# A helical minibinder against a TFIID subunit 1-like protein

A tyrosine juts from a helix near the end of our target, with a glutamate on one side and a stretch of mostly nonpolar surface on the other. The target is transcription initiation factor TFIID subunit 1-like, from Euteleostomi, possibly a single domain of it.

Target sequence: MVTLSSVLESIINDMRDLPNTYPFHTPVNGKVVKDYYKIITRPMDLQTLRENVRKRMYPSREEFRESVELVYKNSATYNGAKHPLTLVSQAMLNLCDEKLKEVDVYLLLGLHILAKRLKGC

Starting binder: SKDSNKSLKLVFNMHVPLITALVEMVKKKKGGDKKAADAVIKEAGIVLKALDKEIDEDEDADPKKIFEDAADLVVGLVKILKQ

Predicted structure:
Amino acid sequence: MVTLSSVLESIINDMRDLPNTYPFHTPVNGKVVKDYYKIITRPMDLQTLRENVRKRMYPSREEFRESVELVYKNSATYNGAKHPLTLVSQAMLNLCDEKLKEVDVYLLLGLHILAKRLKGC
Amino acid sequence: SKDSNKSLKLVFNMHVPLITALVEMVKKKKGGDKKAADAVIKEAGIVLKALDKEIDEDEDADPKKIFEDAADLVVGLVKILKQ
């Protein structure tokens, strides 16, 4: 679980470092964006995502991925599918998918090699 | 690449607790022979440190080679436990 948290926090950092992500770094301020929480019922942002990782709220990578997907879907719902902010959130989700896939490739490779070596034991 | 080495490092680090647990089991098996137990701990540490350094310093670190070297260490420990 601690090791999974390290992978997930690394992915959050990589997403945050993409260009123009500032609007997604913290929860939307409902006093500034007055209708946001009337429209969006499952809010998500990178700060909340990181807090949830640290609280061990994601027992699997799939549950983490669902929260990252909310950032994209909420922007598509509130701003529109072709809005520049939605394109930024799509880039974050795509990067998350790339990183999760890369980790899975290395996990499978390591397990395959270990199993093959242990077979000769 | 530097970026793919981050993921390789993360996955490599997920394997370290398994290897550490195997080292502890070997240490217990060799129990009263502190010198032999210390030698196993030292050898495993040298291998793990070398692999860690290779991932950090070689942008083109070969994932297959890294996992082969780690697996060879695991196999060596398992063979001792089976004696």
């Amino acid at each position: 679980m601690v090791t999974l948290s390290s992978v997930l926090e690394s992915i959050i950092n990589d997403m945050r470092d993409l260009p123009n992500t500032y609007p997604f770094h913290t929860p939307v301020n409902g006093k500034v964006v007055k209708d946001y929480y009337k429209i969006i019922t499952r809010p998500m942002d990178l700060q909340t995502l990181r807090e949830n990782v640290r609280k061990r709220m994601y027992p699997s990578r799939e549950e983490f991925r669902e929260s990252v997907e909310l950032v994209y879907k909420n922007s598509a719902t509130y701003n529109g599918a072709k809005h520049p902010l939605t394109l930024v959130s799509q880039a974050m989700l795509n990067l998350c998918d790339e990183k999760l896939k890369e980790v899975d490739v290395y996990l499978l490779l390591g397990l395959h090699i270990l199993a093959k070596r242990l077979k000769g034991c | 690449s530097k970026d793919s080495n981050k993921s390789l490092k993360l996955v490599f680090n997920m394997h370290v607790p398994l290897i550490t647990a195997l080292v502890e089991m070997v240490k217990k098996k060799k129990g009263g022979d502190k010198k032999a137990a210390d030698a196993v701990i030292k050898e495993a540490g040298i291998v793990l440190k070398a692999l860690d350094k290779e991932i950090d310093e070689d942008e083109d670190a070969d994932p297959k080679k890294i996992f082969e070297d780690a697996a060879d260490l695991v196999v060596g420990l398992v063979k001792i436990l089976k004696q």

Structures and binding changes alike are computed, not measured, and reflect how a model judges each predicted interface.

That tyrosine is the target's Y106. At the start, the binder surrounds it with S7, L8 and V11 from helix 1, and P63 and F67 from helix 3. Helix 3 then runs along the target's I113, L114 and R117. Every edit is to the binder, and each variant builds on the best design so far, the current lead.

## Helix 1 along the target's E102 and G110

We begin with S7T, H15F and P17N, which together rank higher than the start. Threonine keeps the hydrogen bond to the target's E102 and adds contact with V103. The binder's F15 settles against the target's G110 and L114, where histidine has no lasting partner. Glycine has no side chain, so it plausibly leaves room for a ring. Binder position 17 makes no stable contact before or after. We cannot divide the credit, and all three edits enter the current lead.

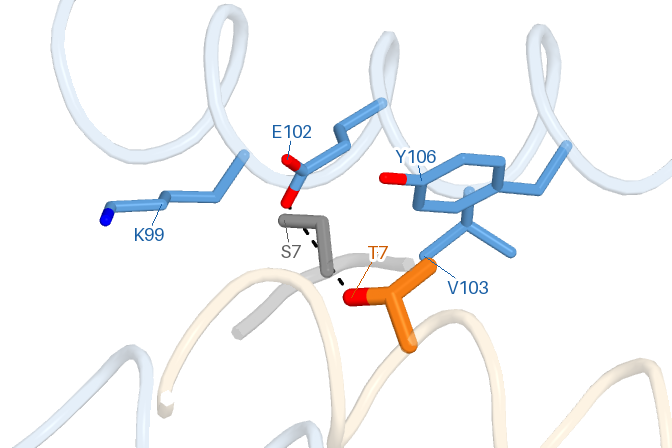
S7T beside target residues K99, E102, V103 and Y106, with the old side chain gray, the new one orange and the target's residues blue. Here and below, any dashes link polar atoms that lie close in one sampled model; the description keeps to bonds found in a majority of the models.

T7S with F15Y is computed to be strongly unfavorable. Serine loses the hydrogen bond to the target's E102, although it makes that bond in the starting design. Tyrosine trades packing against the target's G110 and L114 for a hydrogen bond to the G110 backbone, perhaps a poor exchange on so nonpolar a surface.

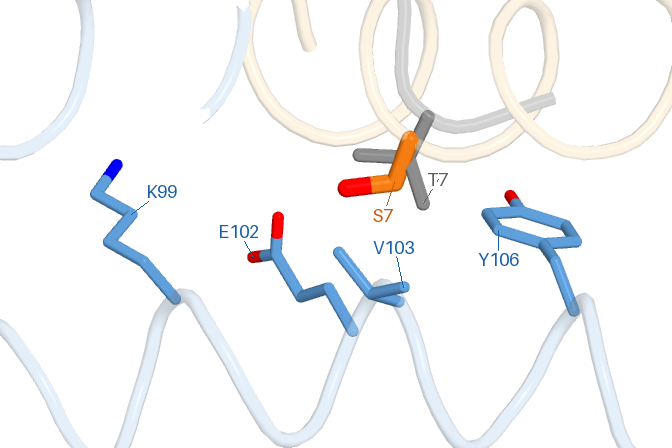
T7S with target residues K99, E102, V103 and Y106.

Next come K9L, F15I and K64E, and the variant ranks far lower. The model cannot place it reliably, so we reason from the old contacts. The binder's K9 lies against the target's V2, while its K64 only grazes L109 and I113. At binder position 15, branched isoleucine may cover the target's G110 less well than a flat ring.

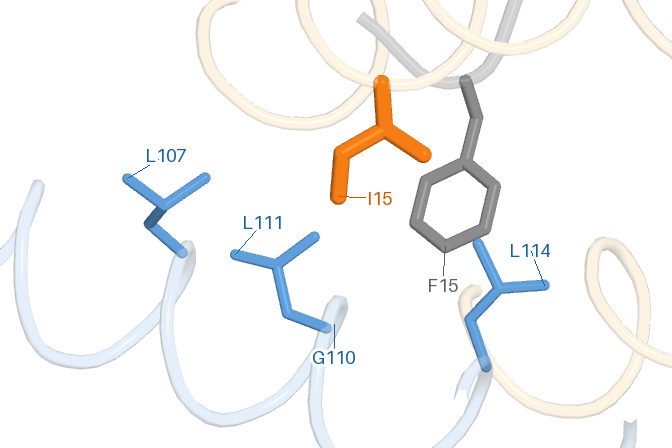
F15I among target residues L107, G110, L111 and L114.

## Both helices, from the target's Y106 to R117

The pair T7K and D72Y is predicted to weaken binding greatly. No dependable arrangement emerges. In the current lead, T7 hydrogen-bonds to the target's E102, and D72 forms a salt bridge with the target's R117. Tyrosine cannot supply that negative charge, and lysine may be too long for threonine's niche.

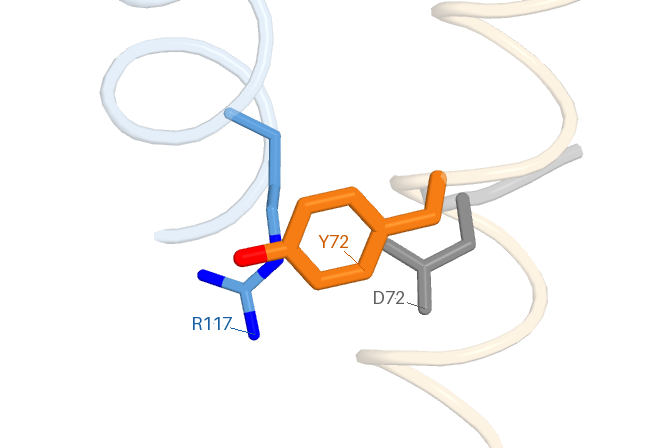
D72Y and the target's R117, with the variant overlaid on the earlier pose.

M14A, P63A and V74A are heavily disfavored by the calculation. The original side chains touch the target's L107, Y106 and L114, respectively. With alanines there, the binder's position becomes uncertain, probably because too much nonpolar surface disappears at once.

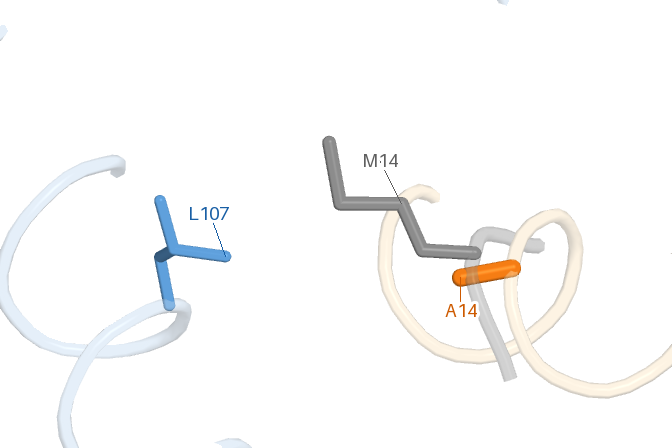
M14A near the target's L107, with the variant superimposed on the earlier pose.

Combining K9E with F15Y is predicted to be very harmful. One edit reverses a charge beside the target's V2, and the other adds a hydroxyl near G110 and L114. The new contacts are unresolved. Tyrosine at binder position 15 again looks suspect, but again it has company.

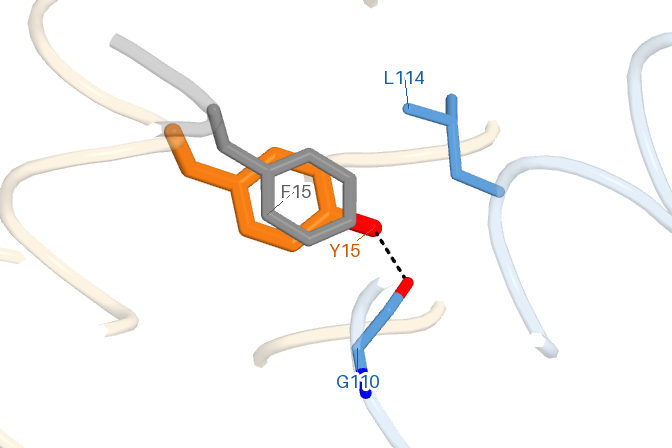
F15Y beside target residues G110 and L114.

With L8Y and A71I, the design ranks much lower. The binder's L8 only brushes the target's Y106, whereas its A71 sits against L114 and R117. Isoleucine might push the helices apart where alanine fits, though we have no trustworthy structure to confirm it.

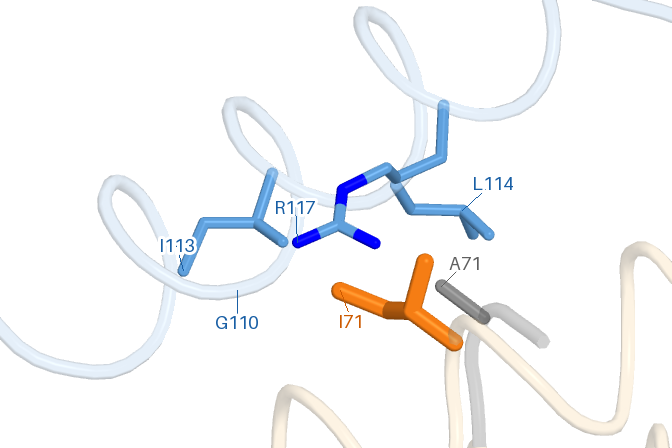
A71I facing target residues G110, I113, L114 and R117.

Now take S4Y, F67I and D72R, a set computed to be highly unfavorable. It removes a serine bonded to the target's E102 and a ring spanning Y106, L109, G110 and I113. It also puts a positive charge opposite the target's R117. Any of these could explain why the binder finds no settled position.

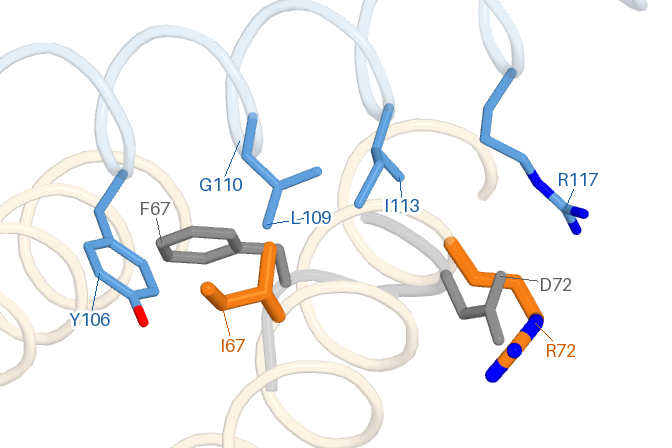
F67I and D72R with target residues Y106, L109, G110, I113 and R117.

L10V plus F67Y also ranks far below the current lead. The shorter valine keeps the target's V7 but loses V2 and T3. Tyrosine retains the contacts of the binder's F67 and adds a hydrogen bond to the target's Y106 backbone. Lost packing or the cost of burying a hydroxyl may outweigh that bond. Notice that an extra hydrogen bond does not guarantee a better prediction.

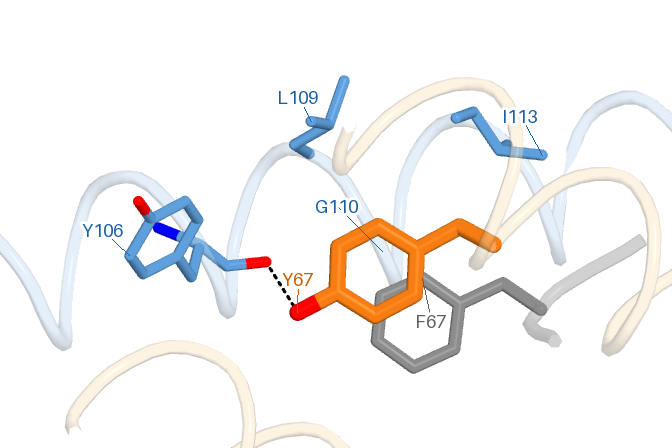
F67Y against target residues Y106, L109, G110 and I113.

The calculation strongly disfavors L10E, F15Y and F67L together. A charge replaces the leucine touching the target's V2, T3 and V7, while both phenylalanines around the target's G110 are altered. The complex is poorly defined, plausibly because nonpolar packing suffers on both binder helices.

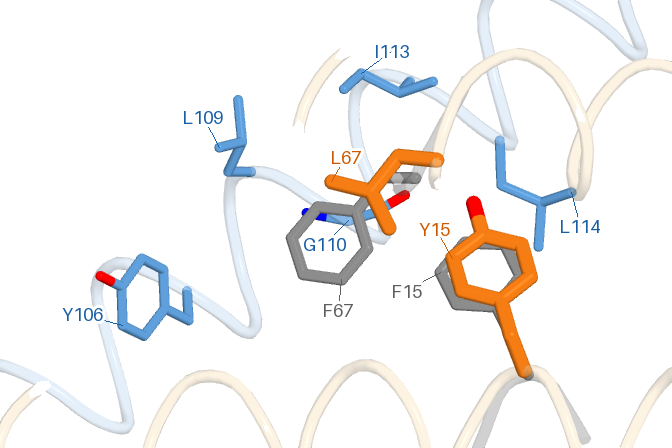
F67L and F15Y near target residues Y106, L109, G110, I113 and L114, with the variant overlaid on the earlier pose.

## Helix 1 between the target's K99 and V2, and neighboring helix 3

S4F with M14F is predicted to weaken binding sharply. The binder gives up the hydroxyl that bonds to the target's E102 and the flexible methionine that touches L107. Rigid rings may fit neither spot, though the model offers no reliable geometry to check.

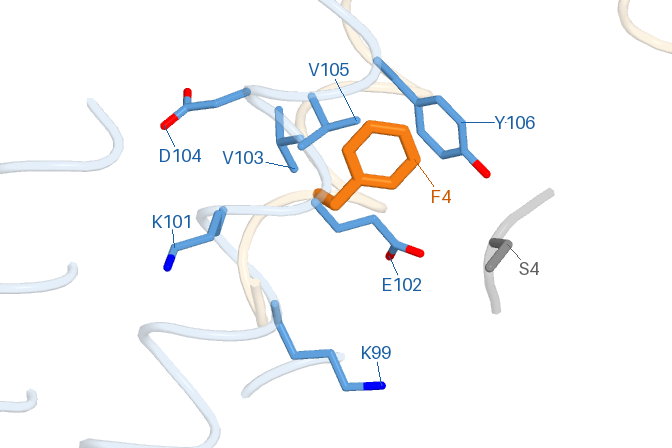
S4F beside target residues including K99, E102 and Y106, with the variant superimposed on the earlier pose.

D3S with N13L is predicted to strengthen binding, and this variant becomes the current lead. The binder's D3 forms a salt bridge with the target's K99 but also lies near the target's negatively charged D14. Serine hydrogen-bonds to K99 without that likely repulsion, and the binder's K6 regains its starting salt bridge with D14. Leucine swaps a hydrogen bond to the target's V2 backbone for packing against that valine. Meanwhile, the binder's S4 moves its hydrogen bond from the target's E102 to Y106. Either edit could account for the gain.

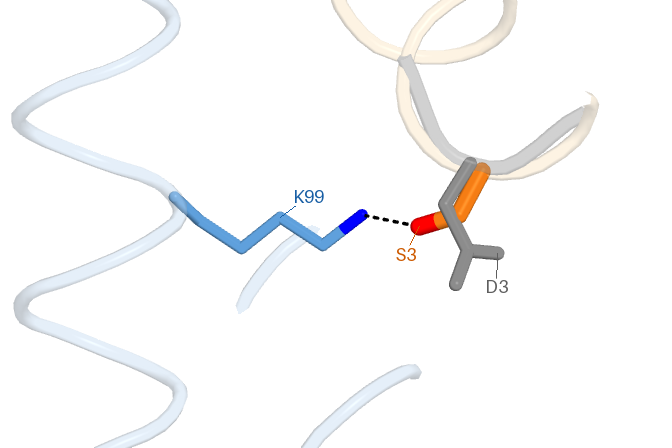
D3S and the target's K99, with the old binder overlaid on the new pose.

L10A, P63K and E68N together rank far lower. They shorten the leucine on the target's V7, replace the proline against Y106, and remove the charge that pairs with R117. The binder's placement is uncertain, so we cannot tell which loss matters most.

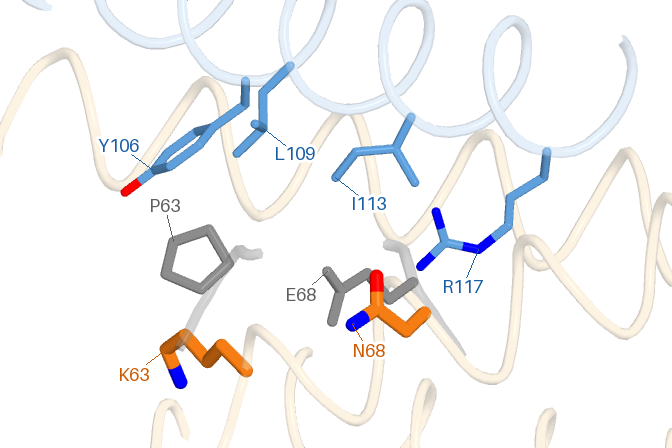
E68N and P63K with target residues Y106, L109, I113 and R117, the variant overlaid on the earlier pose.

For V11F and N17V, the computed effect is very unfavorable. The binder's V11 nestles among the target's V103, Y106 and L107, where a ring may be too large. In the current lead, N17 now touches the target's M1 and hydrogen-bonds to the V2 backbone, a bond that valine's side chain cannot make. No clear replacement contacts emerge.

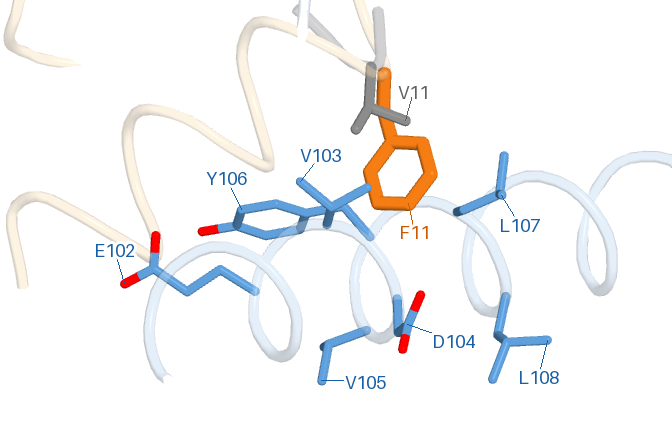
V11F beside target residues E102 through L108, with the variant superimposed on the earlier pose.

T7H and N17I are likewise predicted to be very harmful. Histidine may crowd threonine's place among the target's E102, V103 and Y106, and isoleucine lacks the amide that reaches the V2 backbone. Without a well-defined complex, both explanations remain inferences.

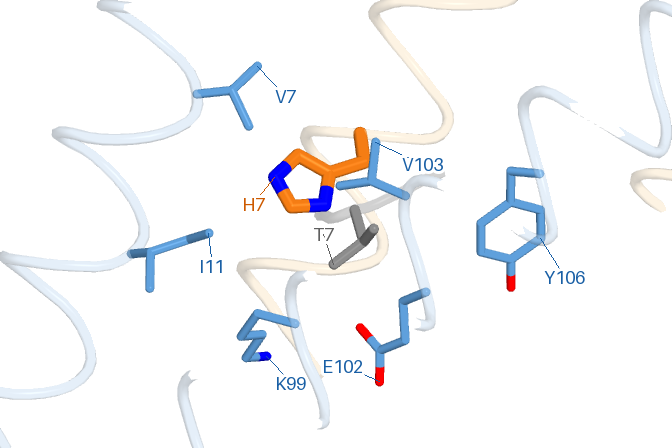
T7H with target residues V7, I11, K99, E102, V103 and Y106.

## Around the target's Y106 and its first residues

L8F with A70L is favored by the calculation, and both edits join the current lead. Phenylalanine, like leucine, rests on the target's Y106, and its ring may suit that aromatic neighbor better. Binder position 70 has no consistent target contact either way, so any effect there is probably indirect. Elsewhere, the binder's F15 shifts from the target's L114 toward L107, its F67 picks up I113, and its E68 exchanges a salt bridge with R117 for packing.

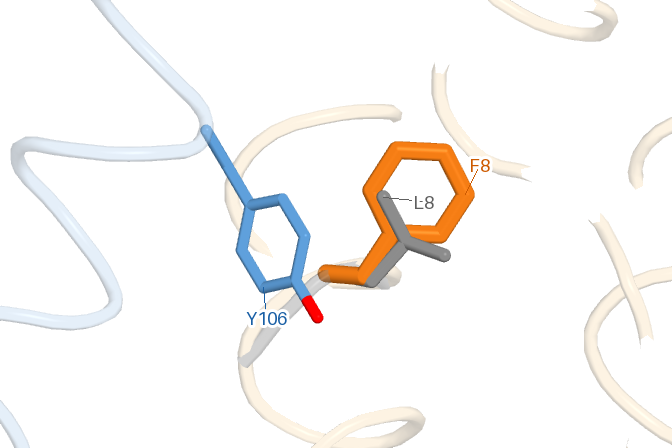
L8F next to the target's Y106.

M14R and V74S give a variant that ranks much lower. Arginine still touches the target's V2, as methionine does in the current lead, but brings a charge to a nonpolar neighbor. Serine scarcely reaches the target's L114 and L118, which valine packs against. Both edits plausibly erode hydrophobic contact, even though the binder's V78 now reaches L118.

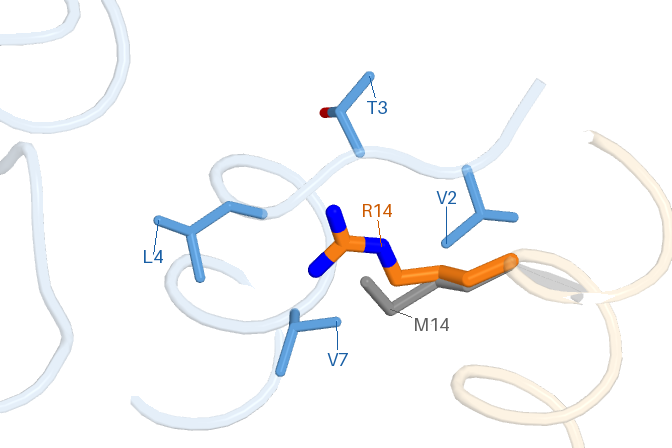
M14R near target residues V2, T3, L4 and V7.

F8L with N17P is computed to be unfavorable, though less severely. Both edits restore starting residues. Leucine still meets the target's Y106 and proline still meets M1, but the hydrogen bond to the V2 backbone is gone, as are contacts with the target's V7 and I113. The result suggests that the ring, the amide or both contribute, and the current lead stands.

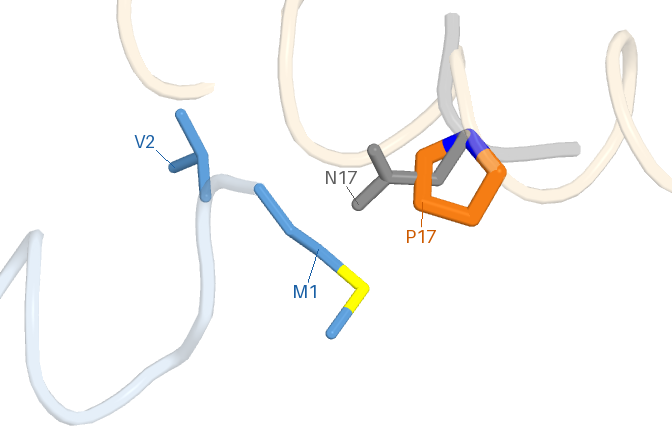
N17P beside target residues M1 and V2.

## The whole interface

The best design carries D3S, S7T, L8F, N13L, H15F, P17N and A70L. It ranks far higher than the start, and its interface is predicted with confidence.

Final binder: SKSSNKTFKLVFLMFVNLITALVEMVKKKKGGDKKAADAVIKEAGIVLKALDKEIDEDEDADPKKIFEDLADLVVGLVKILKQ

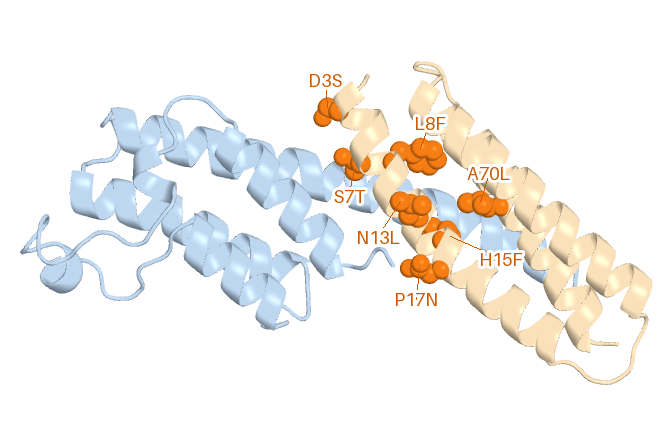
The final complex, with the target pale blue, the binder pale orange and side chains that differ from the start as orange spheres.

So what does this target want? Edits always come in groups here, so we are reading patterns. The predictions favor a nonpolar core: binder F8, V11, P63 and F67 around the target's Y106, and phenylalanines at binder positions 15 and 67 around its G110. They favor compact A71 and hydrophobic V74 on the target's L114, and binder L10, L13 and M14 over its V2.

Around that core, they favor matched polar partners: binder S3 with target K99, K6 with D14, T7 with E102, N17 with the V2 backbone, and D72 with R117.

They disfavor variants that add hydroxyls to the rings at binder positions 15 and 67, put bulk at 4, 7, 11 or 71, shrink or add polarity to 10, 14 or 74, or remove the negative charge at 72 that faces the target's R117.